A tryptophan, flanked by other aromatic side chains and bordered by an acidic helix, marks the site considered here on a DUF3892 domain-containing protein from Algoriphagus. The binder is an antibody Fv. Every structure and outcome below is computed, and none comes from measurement.

The target sequence is: MERFRIFFVKKTTKGPSEGDITHVGGINELGEKWSISIDEAIEGINAGIWEFYLLENFEEIPVNICTLNASETFLTAKGQGYLHNLLEDLPECDLAFQL

The starting design is: VH: EVQLVESGGGLVQPGGSLRLSCAASGFYFSVYDLNWVRQAPGKGLEWVGQIRPQMASGTTHYAESVKGRFTISRDDSKNSLYLQMNSLKTEDTAVYYCARDFQKGTKDGYWGQGTTVTVSS VL: DIVMTQTPLSLSVTPGQPASISCKSSQSLLDSDGKNNLNWVLQKPGQSPQRLIYEASNRASGVPDRFSGSGSGTDFTLKISRVEAEDVGVYYCMQDLYLPTFGQGTKLEIK

Here is the predicted structure of the unmutated complex.
Amino acid sequence: MERFRIFFVKKTTKGPSEGDITHVGGINELGEKWSISIDEAIEGINAGIWEFYLLENFEEIPVNICTLNASETFLTAKGQGYLHNLLEDLPECDLAFQL
Amino acid sequence: EVQLVESGGGLVQPGGSLRLSCAASGFYFSVYDLNWVRQAPGKGLEWVGQIRPQMASGTTHYAESVKGRFTISRDDSKNSLYLQMNSLKTEDTAVYYCARDFQKGTKDGYWGQGTTVTVSS
Amino acid sequence: DIVMTQTPLSLSVTPGQPASISCKSSQSLLDSDGKNNLNWVLQKPGQSPQRLIYEASNRASGVPDRFSGSGSGTDFTLKISRVEAEDVGVYYCMQDLYLPTFGQGTKLEIK
Repeated sequence: MERFRIFFVKKTTKGPSEGDITHVGGINELGEKWSISIDEAIEGINAGIWEFYLLENFEEIPVNICTLNASETFLTAKGQGYLHNLLEDLPECDLAFQL
Repeated sequence: EVQLVESGGGLVQPGGSLRLSCAASGFYFSVYDLNWVRQAPGKGLEWVGQIRPQMASGTTHYAESVKGRFTISRDDSKNSLYLQMNSLKTEDTAVYYCARDFQKGTKDGYWGQGTTVTVSS
Repeated sequence: DIVMTQTPLSLSVTPGQPASISCKSSQSLLDSDGKNNLNWVLQKPGQSPQRLIYEASNRASGVPDRFSGSGSGTDFTLKISRVEAEDVGVYYCMQDLYLPTFGQGTKLEIK
């Protein structure tokens, strides 16, 4: 199982689902951005080939699949003692690359 | 349903070039490593090379027998895998398969039907 | 490259009888996670290859219980408890610890 760090997210910008995370993304070893949909990330996790994490205060926080109901799945990353989904705190893609 | 369909095979002279394609459907193409495997007439399977997803820097690896002559590329927007074969030799004559799931931990393997390359004078 | 060596290279079996195929690797296929990165692949006549066994001993989806894999490190075995006519083909071991390599293949025929 290979591990990838998530650096940024993409969110819906309009409509009733505004602010919903649609993609997660990172930076490969060549410095290139990659971005995958939530469904792509879930497929990789369920296939047993990918694992995702983010960093919070230099600590790796695993990204997990969460199912709210029979058909609704999404990604979460919750730190020890936190109820908040830390994916929500990541910068969006454009801001992640500004120095 | 997962499908992999190879095309572009044919007859070519030694020293020639040929480009193979593999069209994929039924899965999230951008997530997976993708591989070329070949089988010479009456012989066993030989792994040719792989290309990794952009998440893994699109890294390519090749069998020693083809290194420097073959180039693998992918186009995730078209769900397509390519094999550019240059400086072809008679020993490159084979059926070429496109394959998924040569990654550690995968349970099922998916292969195309193959496309035939013949390198002959 | 990890060299994979199969024995026998050809096997002729009466229907209903067991069959056994050996695969030896030039290096240990046991990873730090405790898993053996050894797969068995079957190519039936006129068909594309299909996976039978992954991680040395786990059956792929839809593979009958009569197929079983065993072994660890460098020595692996595929067993068919009762050979059926549909089992005819060429069996390959394949490692995916490093850049993949295949054994030479074992052709299974019905007597």

Numbering runs sequentially along each chain and follows no antibody scheme. The tryptophan is target Trp50, which forms a hydrophobic patch with Phe4, Trp34, Ile36 and Phe52. The antibody's CDR-H2 loop covers this patch, while CDR-H1 meets target Asp39, Glu40 and Glu43 on the helix. Each trial mutates the template, meaning the best design so far.

Trial 1 changes heavy-chain Tyr28 to Asn, Tyr32 to His and Met55 to Leu, and is predicted to be far worse than the template. Both tyrosines originally lie against the helix, and the methionine touches all five patch residues. The variant has no reliable pose, so the loss cannot be apportioned.

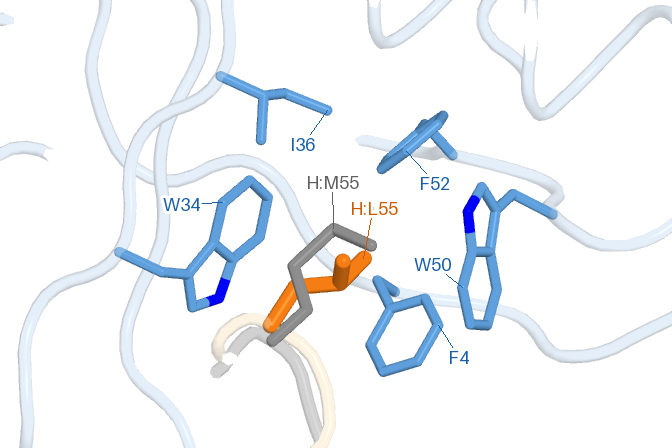
Heavy-chain Met55 to Leu, with the old side chain gray, the new one orange, and target Phe4, Trp34, Ile36, Trp50 and Phe52 blue. The close-ups each come from a single predicted structure, whose polar contacts are dashed; the text goes by what most predictions agree on, which may be fewer bonds.

In trial 2, a variant with heavy-chain Tyr28 to Asn, Met55 to Val and Ser57 to Glu is expected to bind far less tightly. The serine normally hydrogen-bonds to the backbone of target Glu29. A glutamate there may be repelled, although the new contacts are too uncertain to tell.

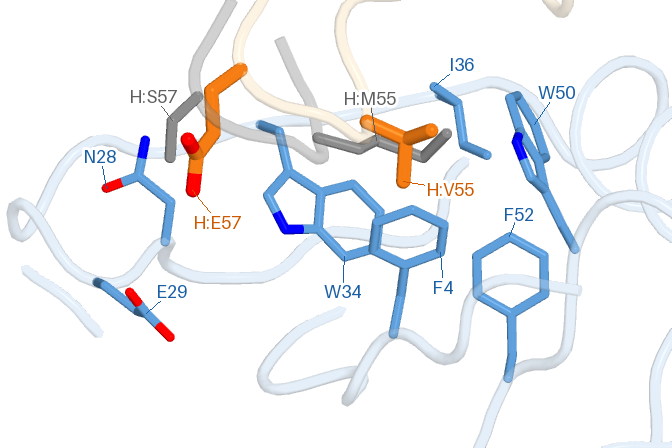
Heavy-chain Met55 to Val and Ser57 to Glu, near target Phe4, Glu29, Trp34 and Trp50.

Following heavy-chain Tyr28 to Lys, Tyr32 to Asn and Met55 to Tyr in trial 3, the modelled complex is far less stable. No dependable placement emerges. Plausibly, losing two rings from the helix face while pressing a rigid, polar-tipped one into the patch spoils the fit.

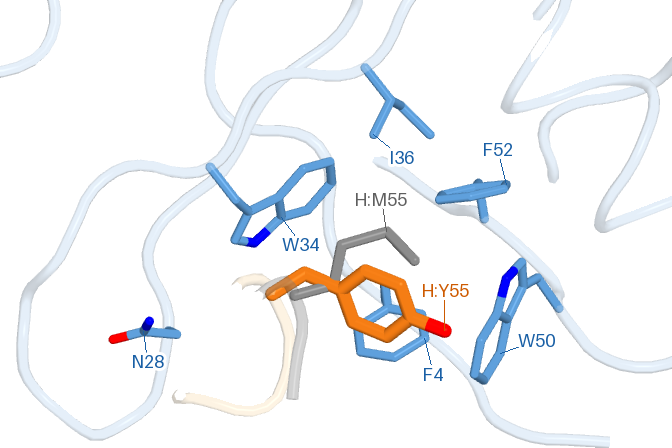
Heavy-chain Met55 to Tyr, overlaid on the template's pose among target Phe4, Trp34 and Trp50.

Trial 4's mutations, heavy-chain Tyr28 to Thr and Ser30 to Tyr, severely compromise predicted affinity. The serine's hydroxyl bonds to target Glu40, and tyrosine may be too long to do the same, but the variant cannot be positioned with confidence.

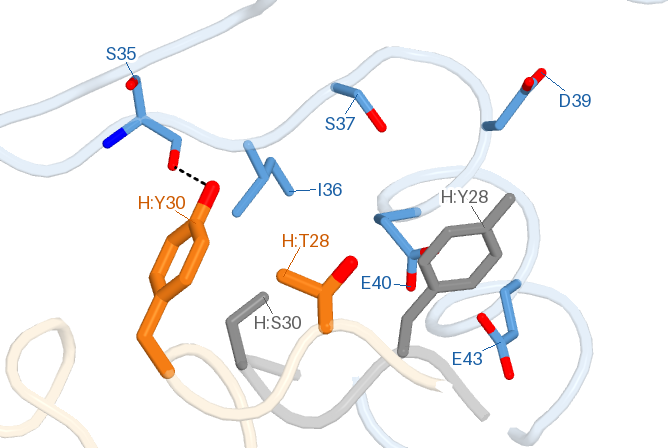
Heavy-chain Ser30 to Tyr and Tyr28 to Thr, beside target Asp39, Glu40 and Glu43.

Trial 5 changes heavy-chain Tyr28 to Lys, Gln54 to Lys and Met55 to Leu, and is predicted to be better than the template. Heavy-chain Lys28 leaves target Asp39 but stays against Glu40 and Glu43, adding a backbone hydrogen bond to the latter. Its positive charge probably suits this helix. Heavy-chain Lys54 keeps only the backbone bond to target Asn28, and the leucine retains the patch except Phe52. Heavy-chain Val31 loses a hydrogen bond to target Trp50, and heavy-chain Pro53 loses its packing there. No mutation can be credited alone, and all three enter the template.

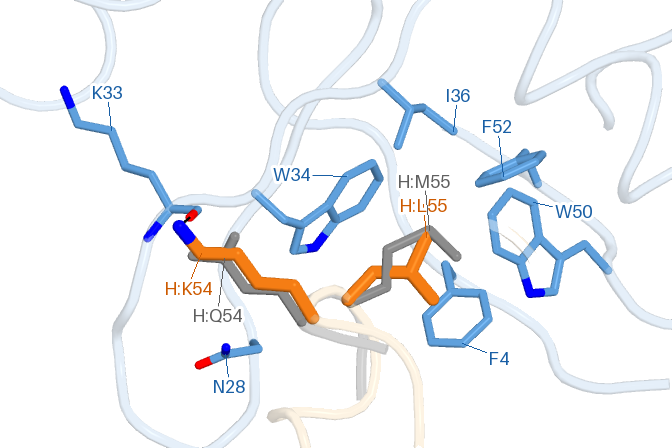
Heavy-chain Met55 to Leu and Gln54 to Lys, with target Asn28, Lys33, Trp34 and Trp50.

Trial 6's variant, heavy-chain Val31 to Pro with Leu55 to Gly, is expected to bind far less tightly. Both original side chains rest on target Trp50. The new arrangement is unresolved, but glycine has no side chain with which to cover the patch.

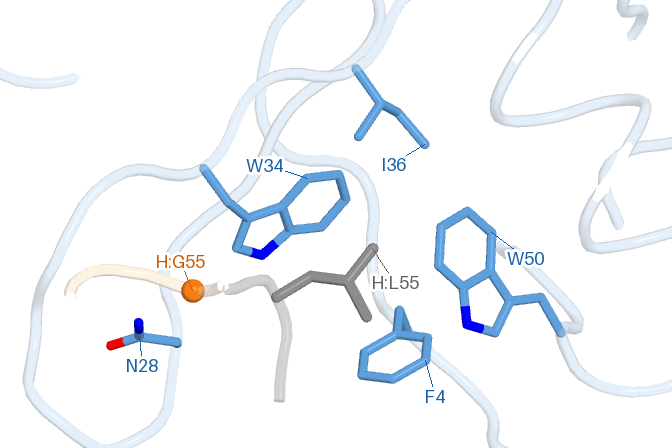
Heavy-chain Leu55 to Gly, overlaid on the template's pose by target Phe4, Trp34 and Trp50.

After heavy-chain Ser30 to Lys, Leu55 to Pro and Ser57 to Asp in trial 7, the computed complex is much less stable. The serines supply hydrogen bonds to target Glu40 and Glu29, and proline may distort the loop over the patch. No trustworthy pose is available to distinguish these causes.

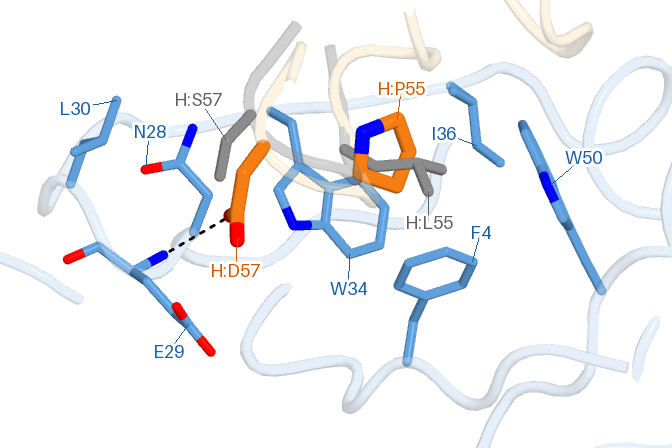
Heavy-chain Leu55 to Pro and Ser57 to Asp, near target Glu29, Leu30, Trp34 and Trp50.

In trial 8, heavy-chain Tyr32 to His and Gly105 to Phe sharply reduce predicted affinity. The tyrosine hydrogen-bonds to target Glu43 and leans on Ile49, while the glycine grazes target Ala47 and Gly48. Shorter reach or new crowding could be responsible, though the variant's placement is uncertain.

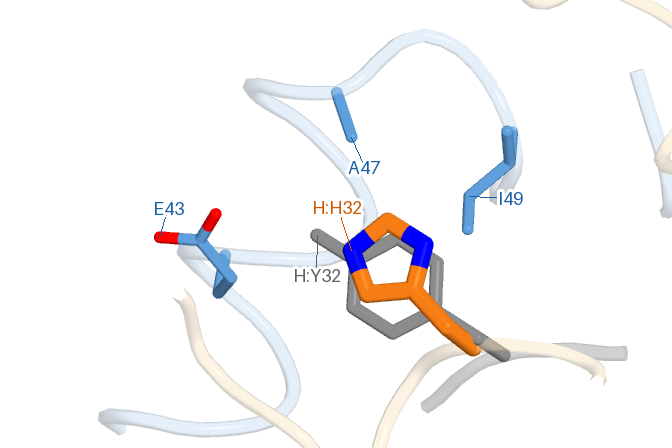
Heavy-chain Tyr32 to His, beside target Glu43, Ala47 and Ile49.

Trial 9 changes heavy-chain Lys54 and Leu55 both to Val, and is predicted to be far worse. Heavy-chain Val55 reaches the same four patch residues as leucine, but the pose shifts and hydrogen bonds to target Asn28, Glu29 and Glu43 disappear. Two adjacent beta-branched residues may bend the loop away from its partners.

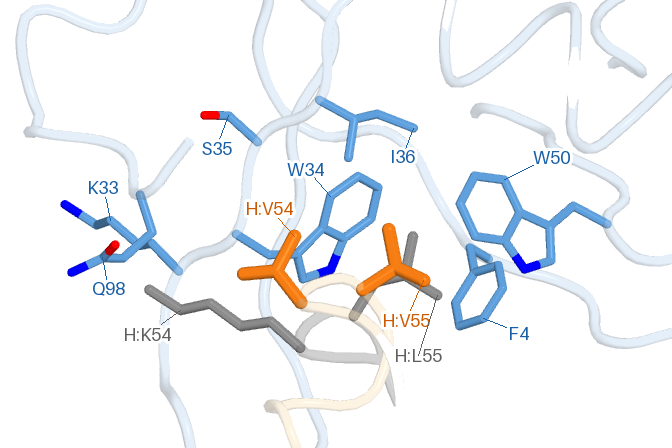
Heavy-chain Leu55 to Val and Lys54 to Val, with target Phe4, Trp34, Ser35, Ile36 and Trp50.

With heavy-chain Lys28 to Arg and Gln103 to Ile, trial 10's variant is expected to bind less tightly. The arginine adds a salt bridge to target Asp39, and the isoleucine preserves contact with target Ile49. These contacts do not explain the decline.

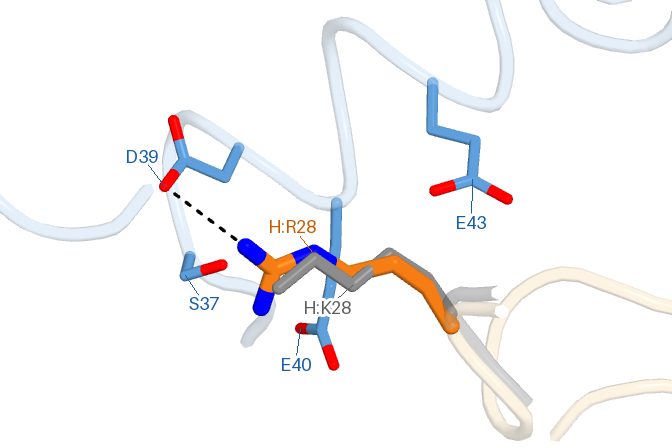
Heavy-chain Lys28 to Arg, beside target Asp39, Glu40 and Glu43.

Following heavy-chain Tyr32 to Phe, Arg52 to Asn and Gly105 to Ser in trial 11, the modelled complex is far less stable. The mutations remove the hydroxyl that bonds to target Glu43 and the charge that pairs with target Glu2. Either may matter, and no convincing pose remains.

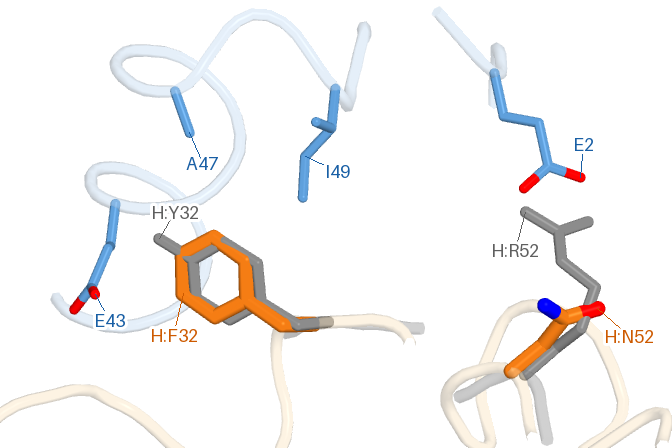
Heavy-chain Tyr32 to Phe and Arg52 to Asn, with target Glu2, Glu43 and Ile49.

Trial 12's mutations, heavy-chain Ser30 to Thr and Gly58 to Ser with light-chain Asp96 to Thr, boost predicted affinity. Heavy-chain Thr30 keeps the hydrogen bond to target Glu40 and now also nestles against it, presumably through its extra methyl group. The other two positions make no persistent target contact before or after, though they could act indirectly. All three are carried forward.

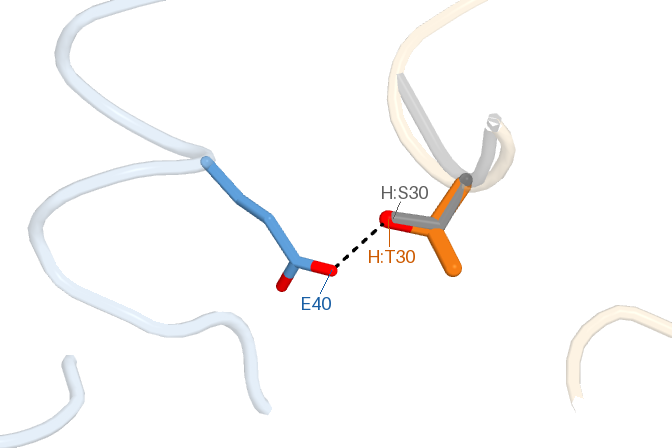
Heavy-chain Ser30 to Thr, beside target Glu40.

Trial 13 changes heavy-chain Ala56 to Glu and Thr106 to Asp, and is predicted to be worse than the new template. The glutamate keeps alanine's contact with target Phe4 and hydrogen-bonds to Trp50, but approaches the like charge of target Glu2. The aspartate gives up threonine's faint contacts with target Ala47 and Ile49. Either change could carry the cost.

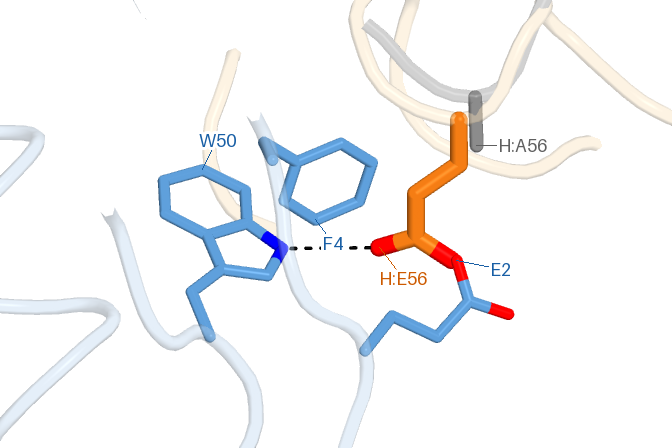
Heavy-chain Ala56 to Glu, among target Glu2, Phe4 and Trp50.

Trial 14's variant, with heavy-chain Ala56 to Glu, Ser57 to Gly and Asp108 to Glu, is expected to bind less tightly. Heavy-chain Glu56 again sits near target Glu2. The glycine loses serine's bond to target Glu29 and only brushes Asn28 and Leu30, which may loosen the loop. Heavy-chain position 108 has no lasting target contact in either form.

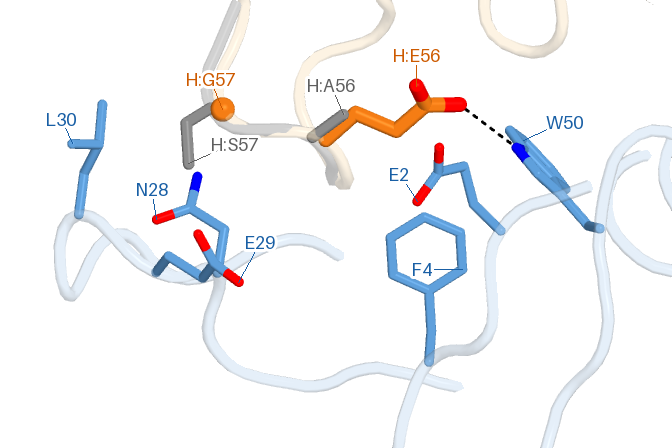
Heavy-chain Ala56 to Glu and Ser57 to Gly, with target Glu2, Phe4, Asn28, Glu29 and Leu30.

After heavy-chain Arg52 to Gln and Ser57 to Arg in trial 15, the computed complex is less stable. A salt bridge to target Glu2 is exchanged for one to Glu29. Heavy-chain Lys54 also loses its bond to target Asn28, and heavy-chain Ala56 leaves target Phe4. Added packing elsewhere apparently fails to compensate.

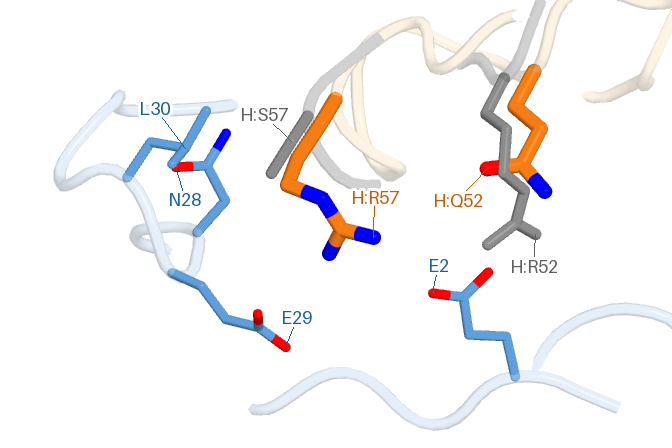
Heavy-chain Ser57 to Arg and Arg52 to Gln, near target Glu2, Asn28, Glu29 and Leu30.

In trial 16, heavy-chain Pro53 to Thr and Ala56 to Glu raise predicted affinity. The threonine settles against target Trp50, which proline only skims, and heavy-chain Lys54 gains contact with target Trp34 and a hydrogen bond to the Ser35 backbone. The glutamate lies against target Phe4 and the like-charged Glu2, while heavy-chain Ser57 loses its bond to target Glu29. Because the same glutamate appears in two poorer variants, replacing proline may be what helps, though that mutation is never tested alone. Both join the template.

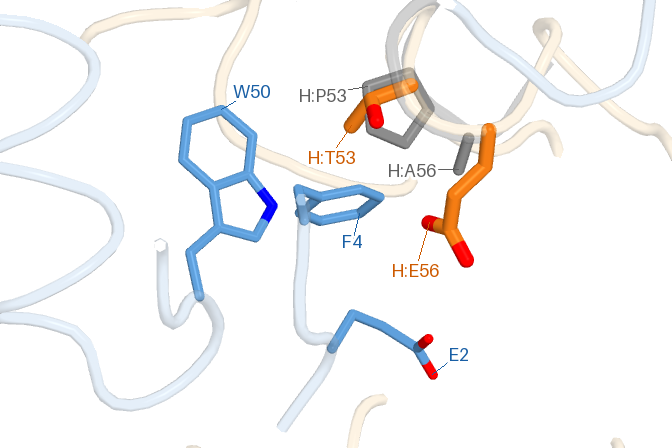
Heavy-chain Ala56 to Glu and Pro53 to Thr, with target Glu2, Phe4 and Trp50.

Trial 17 changes heavy-chain Lys54 to Pro, Leu55 to Phe and Gly105 to Pro, and is predicted to be far worse. Proline may disrupt the lysine's bonds to target Asn28 and Ser35, and phenylalanine may crowd the patch. Without a credible pose, both remain conjecture.

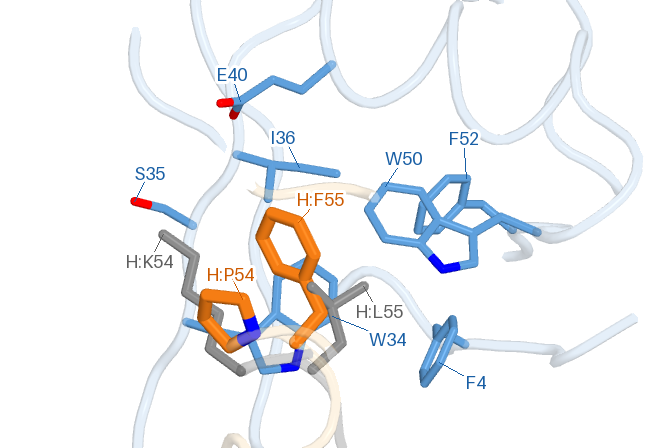
Heavy-chain Leu55 to Phe and Lys54 to Pro, overlaid on the template's pose by target Phe4, Trp34, Ser35 and Trp50.

Trial 18's variant, with heavy-chain Leu55 and Ser57 both changed to Tyr, is expected to bind far less tightly. Heavy-chain Tyr57 keeps serine's contacts with target Asn28 and Leu30. Heavy-chain Tyr55 reaches target Ile36 and hydrogen-bonds to Glu40, but abandons Trp34 and Phe52. Other heavy-chain residues lose packing against target Glu40 and Trp50, suggesting that the added bulk displaces them.

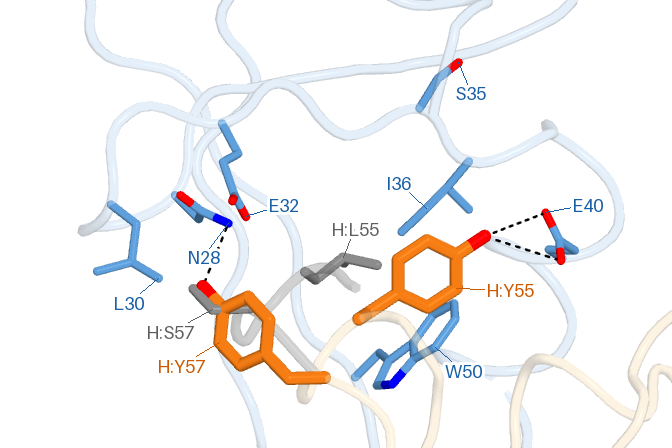
Heavy-chain Leu55 to Tyr and Ser57 to Tyr, with target Asn28, Leu30, Ile36, Glu40 and Trp50.

The best design is that of trial 16, which includes the mutations of trials 5 and 12. It is predicted to be far better than the start, and its interface is modelled with confidence.

Its sequence is: VH: EVQLVESGGGLVQPGGSLRLSCAASGFKFTVYDLNWVRQAPGKGLEWVGQIRTKLESSTTHYAESVKGRFTISRDDSKNSLYLQMNSLKTEDTAVYYCARDFQKGTKDGYWGQGTTVTVSS VL: DIVMTQTPLSLSVTPGQPASISCKSSQSLLDSDGKNNLNWVLQKPGQSPQRLIYEASNRASGVPDRFSGSGSGTDFTLKISRVEAEDVGVYYCMQTLYLPTFGQGTKLEIK

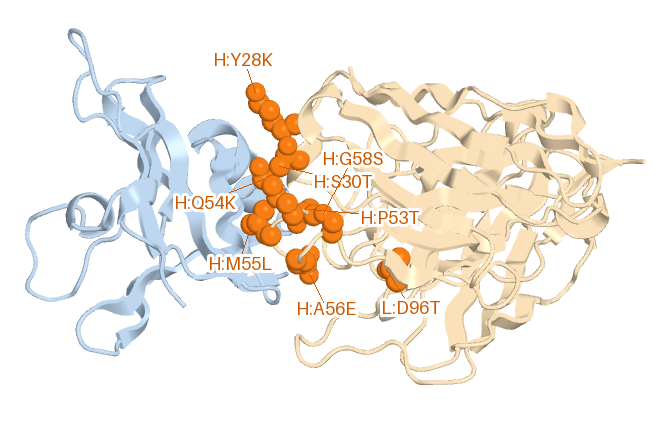
The final complex, with the target pale blue, the binder pale orange and side chains that differ from the start as orange spheres.

The predictions favor a binder that engages both the hydrophobic patch and the acidic helix, although every preference is inferred from combined mutations. At the patch, they favor leucine or the original methionine at heavy-chain position 55, supported by heavy-chain Thr53 and Val31 against target Trp50. Every variant with an aromatic residue, valine, proline or glycine at position 55 fares far worse. Heavy-chain Lys54 and Ser57 secure the rim through hydrogen bonds to target Asn28.

Along the helix, the favored heavy-chain residues are lysine at 28, a small hydroxyl-bearing side chain at 30 for target Glu40, and tyrosine at 32 for target Glu43 and Ile49. Heavy-chain Arg52 seems worth retaining, although its salt bridge is not among the final contacts. The predictions discourage trading this fit for an extra charge pair, since the variants with new salt bridges to target Asp39 or Glu29 both fall behind their templates.